The target is cyclic pyranopterin monophosphate synthase from Bordetella pertussis.

Target sequence: MSTTPTLSHLDESGQIRMVDVGHKTDTDRVAIARGSVRMNATAYGLLTQPGQGKGEVLNTARVAAVLAAKRCAELIPLCHSLPLAFVGIDFELDEAAHSVHIRATCRTQYKTGVEMEAMTACSVAALTIYDMCKAADKGIVIEQIRLQYKAGGKSGEWRND

Starting minibinder sequence: GEVDYEEIDEEVLEVFQEDFENGKPFPSPEAQERVLDILRRHYPDEVPDSVYEKIREVLGDADAFDAVLEAIQSGDIDFASFFKVFFRRENQ

Every structure and every effect on binding described here is computed, not measured.

Q: Could you check whether a binder with phenylalanine in place of Val51, aspartate in place of Val85 and lysine in place of Arg88 is a stronger partner than the starting design?

A: No, a far weaker one is predicted, so the start remains the parent sequence. Val85, in helix 5, rests against target Glu56, Thr60 and Met132, Arg88 forms a salt bridge with that glutamate, and Val51 has no steady contact. The variant cannot be placed reliably, but aspartate near Glu56 would plausibly be repelled.

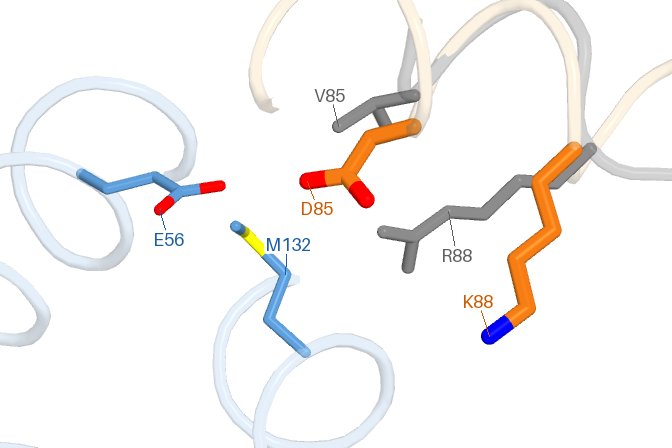
Aspartate in place of Val85 and lysine in place of Arg88, with the old binder laid onto the new pose, old side chains gray, new ones orange, and target Glu56 and Met132 blue. Dashes in these pictures mark polar contacts in a single prediction; some don't hold up in repeat predictions, and the text doesn't count them.

Q: In what direction, if any, do alanine in place of Glu7, glycine in place of Glu46 and valine in place of Ala67 move binding?

A: Sharply upward in the prediction, and this becomes the parent sequence. Positions 7 and 46 make no steady target contact. In helix 4, Ala67 touches target Arg62, while valine also reaches Val63. The extra nonpolar packing is the likeliest cause, though the mutations arrive together.

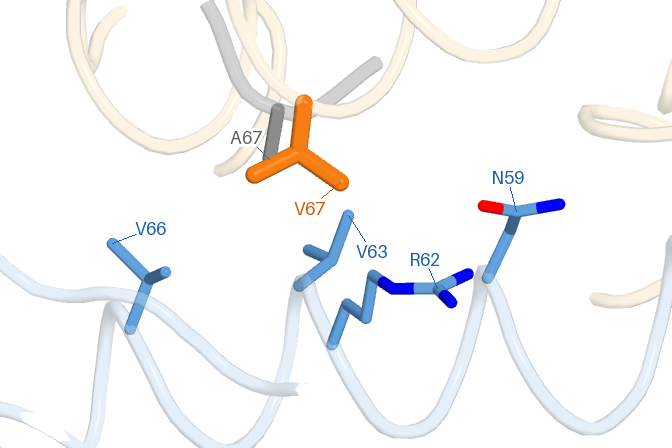
Valine in place of Ala67, with target Asn59, Arg62, Val63 and Val66.

Q: Is it true, as my colleague thinks, that tyrosine in place of Ala64 and histidine in place of Glu90 weaken binding?

A: Yes, predicted binding is far poorer, and both are discarded. Ala64, in helix 4, sits against target Leu67, whereas Glu90 has no steady contact. No dependable pose emerges; perhaps the tyrosine ring cannot fit where a methyl group did.

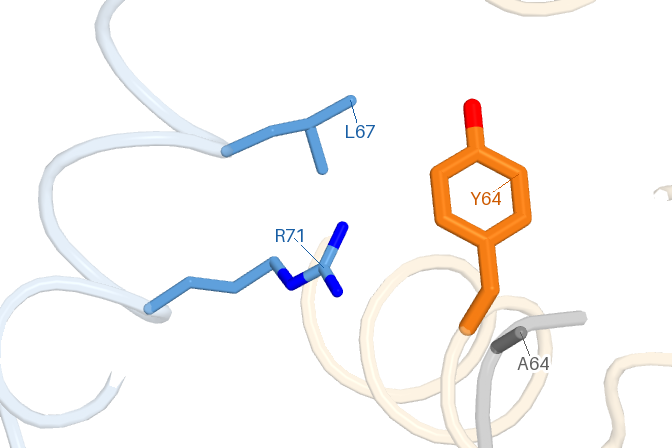
Tyrosine in place of Ala64, with target Leu67 and Arg71 and the old binder overlaid on the new pose.

Q: Do alanine in place of Val67 and lysine in place of Arg89 give the target a stronger partner?

A: No, the modelled partner is far weaker, and the parent sequence stays. Alanine only grazes target Arg62 and Val63, where valine fits snugly, and neither residue at 89 makes steady contact. Together with the second round, this points to the value of valine's two extra carbons.

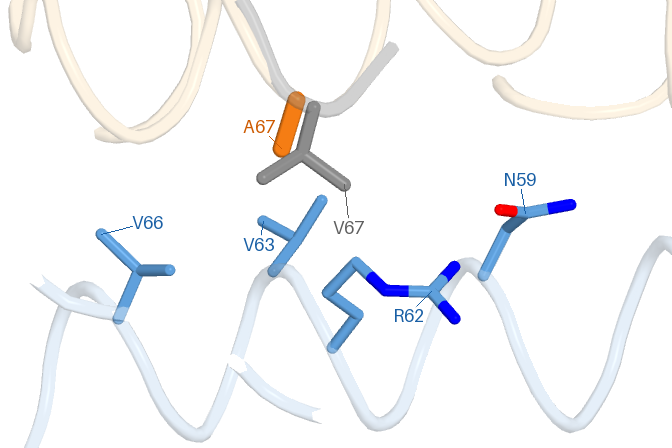
Alanine in place of Val67, with target Arg62 and Val63.

Q: Which way, if any, does binding go with glutamate in place of Val58, glutamate in place of Asp76 and aspartate in place of Glu90?

A: Steeply downward, as computed, so none is kept. Val58, in helix 3, packs against target Val63, the loop residue Asp76 only brushes the target, and Glu90 lies off the interface. The new pose is uncertain, but putting a charge into a nonpolar contact is a likely cost.

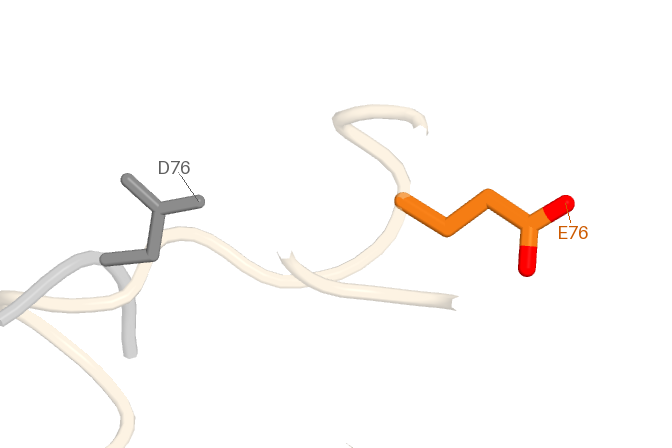
Glutamate in place of Asp76, with the old binder overlaid on the new pose.

Q: My colleague expects poorer binding with proline in place of Val85 and glutamate in place of Arg88. Do you agree?

A: Yes, the prediction is far poorer, and both are dropped. Proline keeps valine's contacts with target Glu56 and Met132. Arg88 skims Met132, whereas its replacement brings negative charge near Glu56, and the binder's Lys84 loses its salt bridge to that residue. Repulsion in this arrangement may contribute, as may proline straining helix 5.

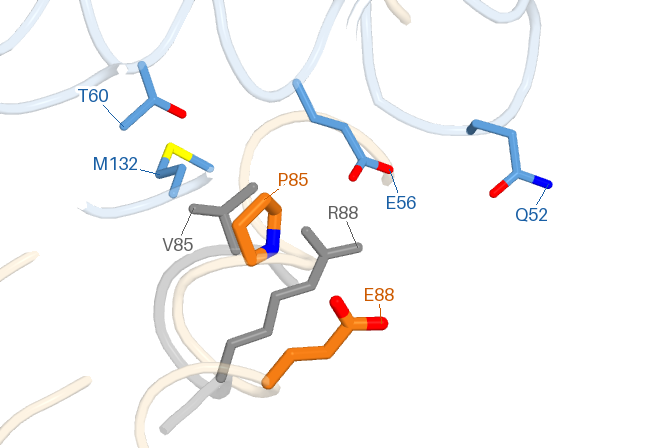
Proline in place of Val85 and glutamate in place of Arg88, with target Glu56 and Met132.

Q: Could you check whether valine in place of Ile77, arginine in place of Lys84 and proline in place of Val85 make a stronger partner?

A: No, an equivalent one is predicted, and the parent sequence stands. Loop position 77 shifts from target Glu56 to Gly55. Arg84 preserves the salt bridge to Glu56 and adds a hydrogen bond to target Gln52. Proline again packs much as valine does, which suggests it does not alone explain the previous loss.

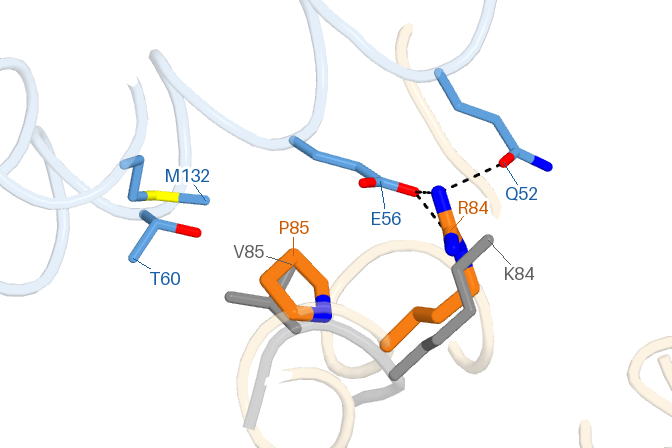
Proline in place of Val85 and arginine in place of Lys84, with target Gln52, Glu56 and Met132.

Q: In what direction, if any, do arginine in place of Ile77 and tyrosine in place of Lys84 move binding?

A: Far downward in the prediction, so neither is retained. Arg77 swaps packing against target Glu56 for a salt bridge, but Tyr84 gives up lysine's bridge and finds no steady contact. The binder's Val85 also leaves target Met132. Apparently the relocated charge cannot make up for these losses.

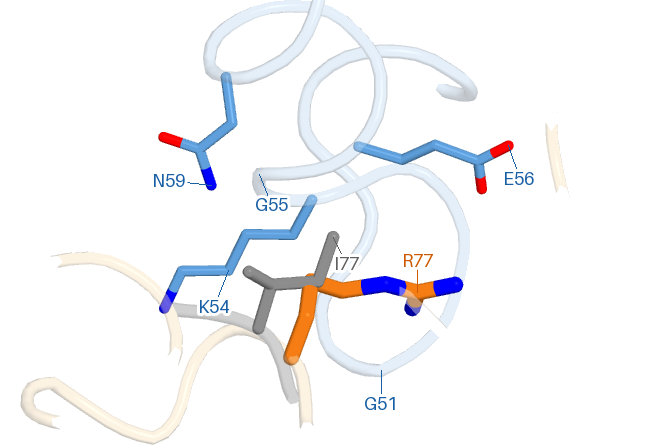
Arginine in place of Ile77, with target Gly55, Glu56 and Asn59.

Q: Is my colleague correct that valine in place of both Ile72 and Ile77 weakens binding?

A: No, predicted binding is stronger, and this is the new parent sequence. Position 72, in helix 4, has no steady target contact either way, and Val77 touches target Glu56 more lightly than isoleucine does. The contacts do not explain the gain.

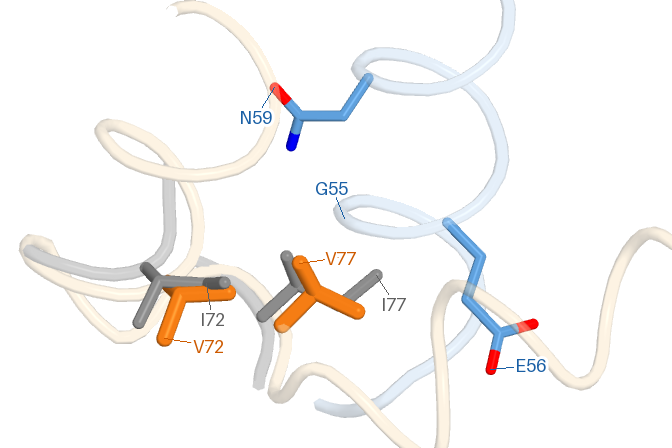
Valine in place of Ile77 and Ile72, with target Gly55, Glu56 and Asn59.

Q: Does the target get a stronger partner from arginine in place of Lys54, isoleucine in place of Val58 and glutamate in place of Asp76?

A: No, the computed result is about equal, and nothing carries forward. Ile58 keeps the contact with target Val63. Glu76 hydrogen-bonds to target Asn59, which the shorter aspartate only grazes, while position 54, previously without contact, puts positive charge near target Arg71. These effects may cancel or simply be small.

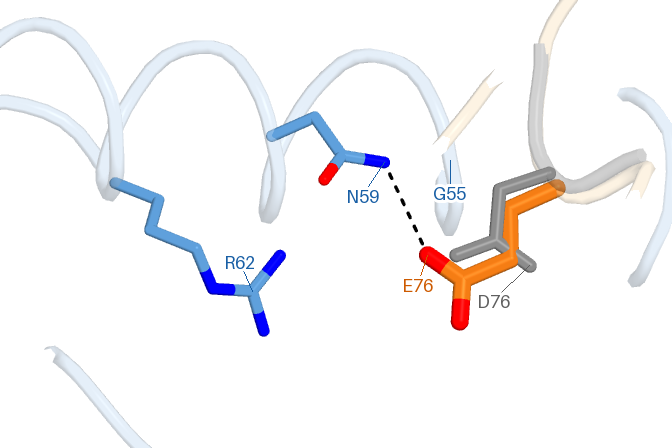
Glutamate in place of Asp76, with target Gly55, Asn59 and Arg62.

Q: Where, if anywhere, do leucine in place of Asp76 and arginine in place of Val85 take binding?

A: A long way down, by prediction, and both are set aside. Leucine, like aspartate, hardly meets the target. Arg85 keeps contact with target Glu56 and Met132, adding a salt bridge to the former and a hydrogen bond to the target's Gly53 backbone. However, the binder's Ala71 leaves target Asn59, so the bulkier arginine may disturb the fit.

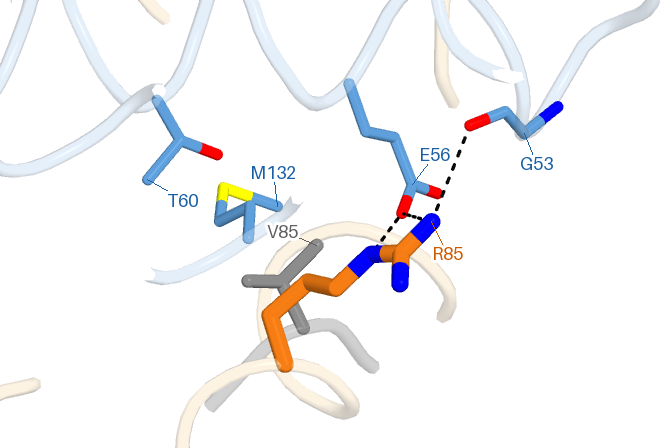
Arginine in place of Val85, with target Gly53, Glu56 and Met132.

Q: My colleague suspects that methionine in place of Asp63, glutamine in place of Asp76 and glutamate in place of Val85 weaken binding. What is your opinion?

A: The prediction agrees by a wide margin, so the parent sequence stays. Position 63 trades a salt bridge with target Lys70 for packing against target Ala85, and Gln76 gains a hydrogen bond to target Asn59. The binder's Glu85 keeps valine's packing but sets like charge beside target Glu56. Both the lost bridge and the repulsion could matter.

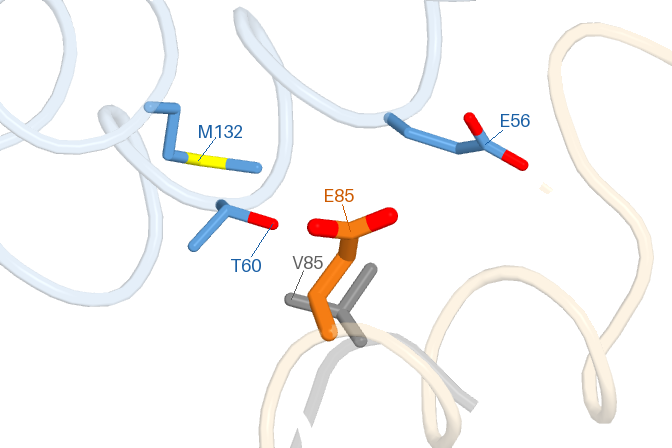
Glutamate in place of Val85, with target Glu56, Thr60 and Met132.

Q: Could you check whether isoleucine in place of both Val3 and Val58 makes a stronger partner?

A: Yes, a slightly stronger one is predicted, and it becomes the parent sequence. Position 3 stays off the interface, while Ile58 may cover target Val63 a little more fully. The binder's Arg88 also moves from target Asp131 and Met132 to a salt bridge with Glu56, so the source of the gain is uncertain.

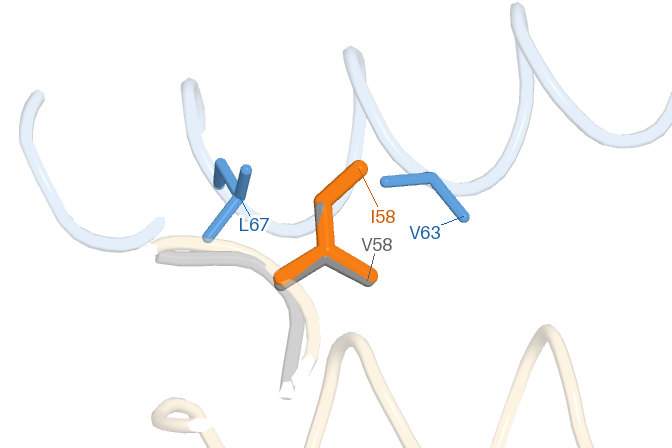
Isoleucine in place of Val58, with target Val63 and Leu67.

Q: In what direction, if any, do arginine in place of Gln17, alanine in place of Val47 and glutamate in place of Gln73 move binding?

A: Predicted binding stays put, as does the parent sequence. None of these positions steadily contacts the target before or after, which probably explains the indifference.

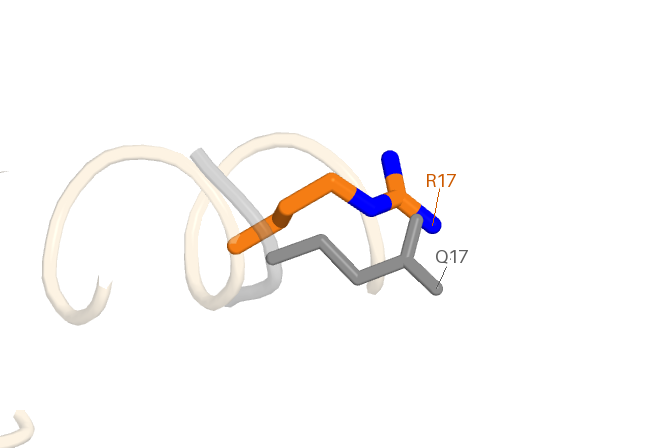
Arginine in place of Gln17, with no target residue near enough to draw.

Q: Is it true, as my colleague thinks, that leucine in place of Val68 and glutamate in place of Asp76 weaken binding?

A: No, modelled binding is comparable, and neither is adopted. Leucine loses valine's faint touch on target Val63. Glu76 gains a hydrogen bond to target Asn59 and a salt bridge to target Arg62, possibly offset by the binder's Lys84 releasing target Glu56.

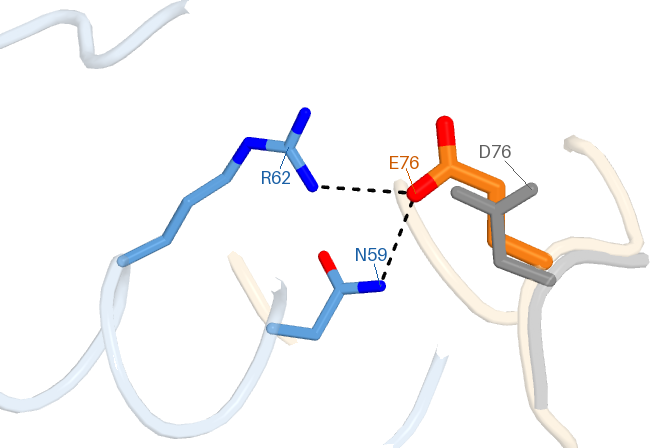
Glutamate in place of Asp76, with target Asn59 and Arg62.

Q: Do glutamate in place of Pro29 and arginine in place of Lys84 give the target a stronger partner?

A: No, an equivalent one is expected, and the parent sequence remains. Position 29, in helix 2, is off the interface. Arginine bridges to target Glu56 as lysine does, so either positive side chain seems to serve.

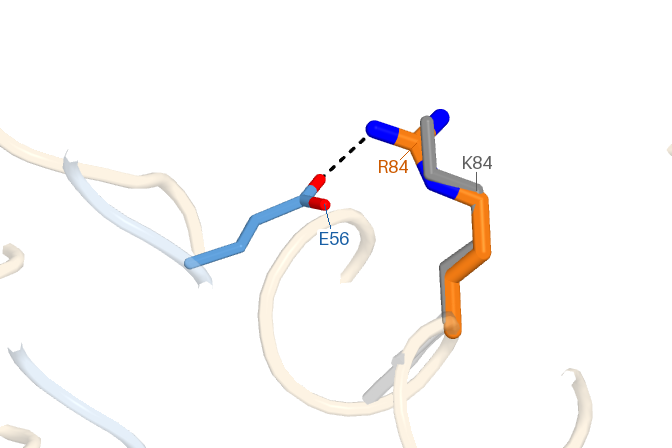
Arginine in place of Lys84, with target Glu56.

Q: Which way, if any, does binding go with valine in place of Ile58, glutamate in place of Asp76 and arginine in place of Lys84?

A: Neither way in the prediction, so none is kept. Val58 still meets target Val63, Arg84 still pairs with target Glu56, and Glu76 again reaches target Asn59 and Arg62. Any advantage of isoleucine at 58 appears small.

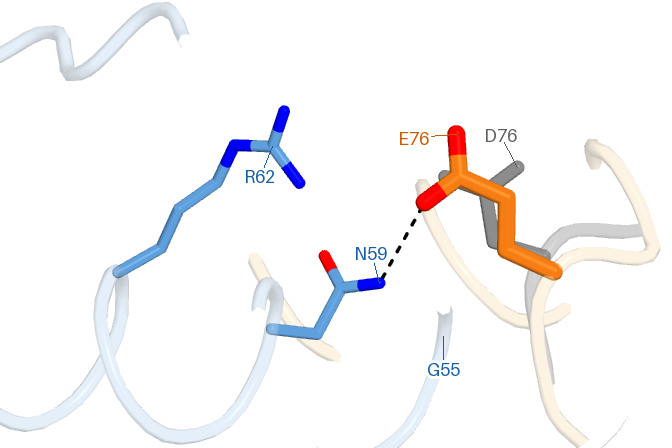
Glutamate in place of Asp76, with target Gly55, Asn59 and Arg62.

Q: My colleague expects poorer binding with glutamate in place of both Asp76 and Arg88. Is that so?

A: No, computed binding is similar, and the parent sequence holds. Glu88 has no steady contact, and both positions 84 and 88 lose their bridges to target Glu56. The bonds from Glu76 to target Asn59 and Arg62 may compensate. Unlike in the sixth round, Glu88 does not crowd Glu56, which may be why it is tolerated.

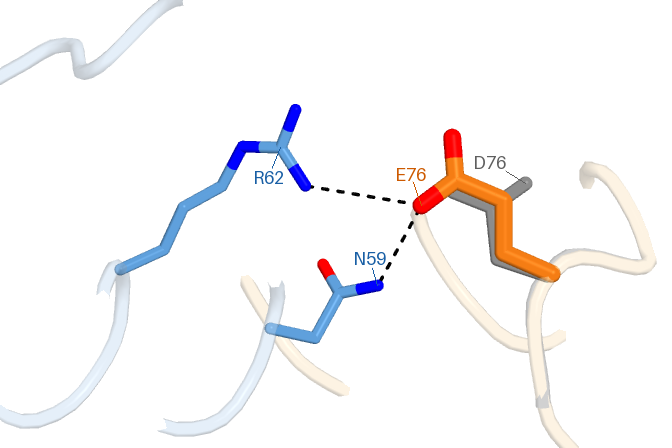
Glutamate in place of Asp76, with target Asn59 and Arg62.

Q: Could you check whether asparagine in place of Asp66 and glutamate in place of Asp76 make a stronger partner?

A: No, the predicted partner is equivalent and is not adopted. Position 66, in helix 4, makes no steady contact either way. Glu76 bonds to target Asn59 and Arg62 while the binder's Lys84 parts from target Glu56, apparently an even exchange.

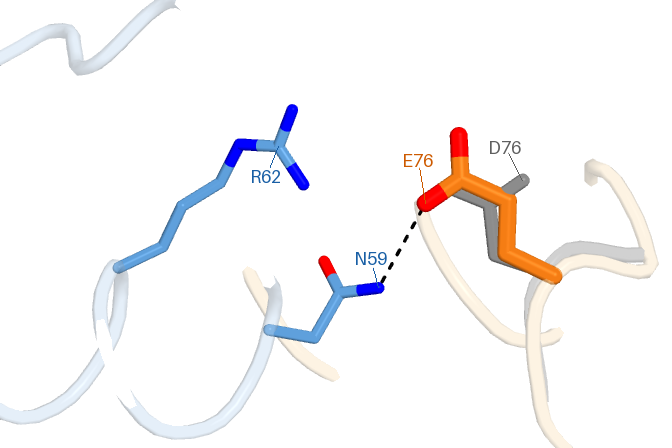
Glutamate in place of Asp76, with target Asn59 and Arg62.

Q: Which design comes out best overall?

A: The one from the thirteenth round, predicted to bind far better than the start. It carries Ile3, Ala7, Gly46, Ile58, Val67, Val72 and Val77.

Final sequence: GEIDYEAIDEEVLEVFQEDFENGKPFPSPEAQERVLDILRRHYPDGVPDSVYEKIREILGDADAFDVVLEAVQSGDVDFASFFKVFFRRENQ

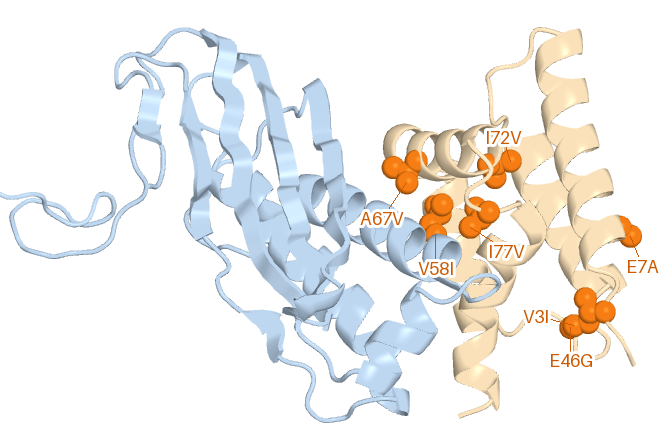
The final complex, with the target pale blue, the binder pale orange and side chains that differ from the start as orange spheres.

Q: What does this target want from a binder?

A: The predictions favor compact nonpolar side chains along the target helix bearing Asn59, Arg62, Val63 and Leu67. On the binder, that means valine at 67, the best-supported gain, along with isoleucine or valine at 58 and alanine at 64. Ala71 and Phe82 also pack there but are never varied. Valines at 77 and 85 cover target Gly55, Glu56 and Met132.

Complementary charges surround this core. The binder's Glu57 pairs with target Arg71, its Asp61 and Asp63 with target Lys70, and its Arg89 with target Asp131. Lysine or arginine at 84 and the more dispensable Arg88 face target Glu56.

Although the mutations come in groups, the predictions argue against charge at 58 or 85, a large ring at 64 or 84, and removing the acid at 63. Extra polar bonds from position 76 bring no net predicted gain.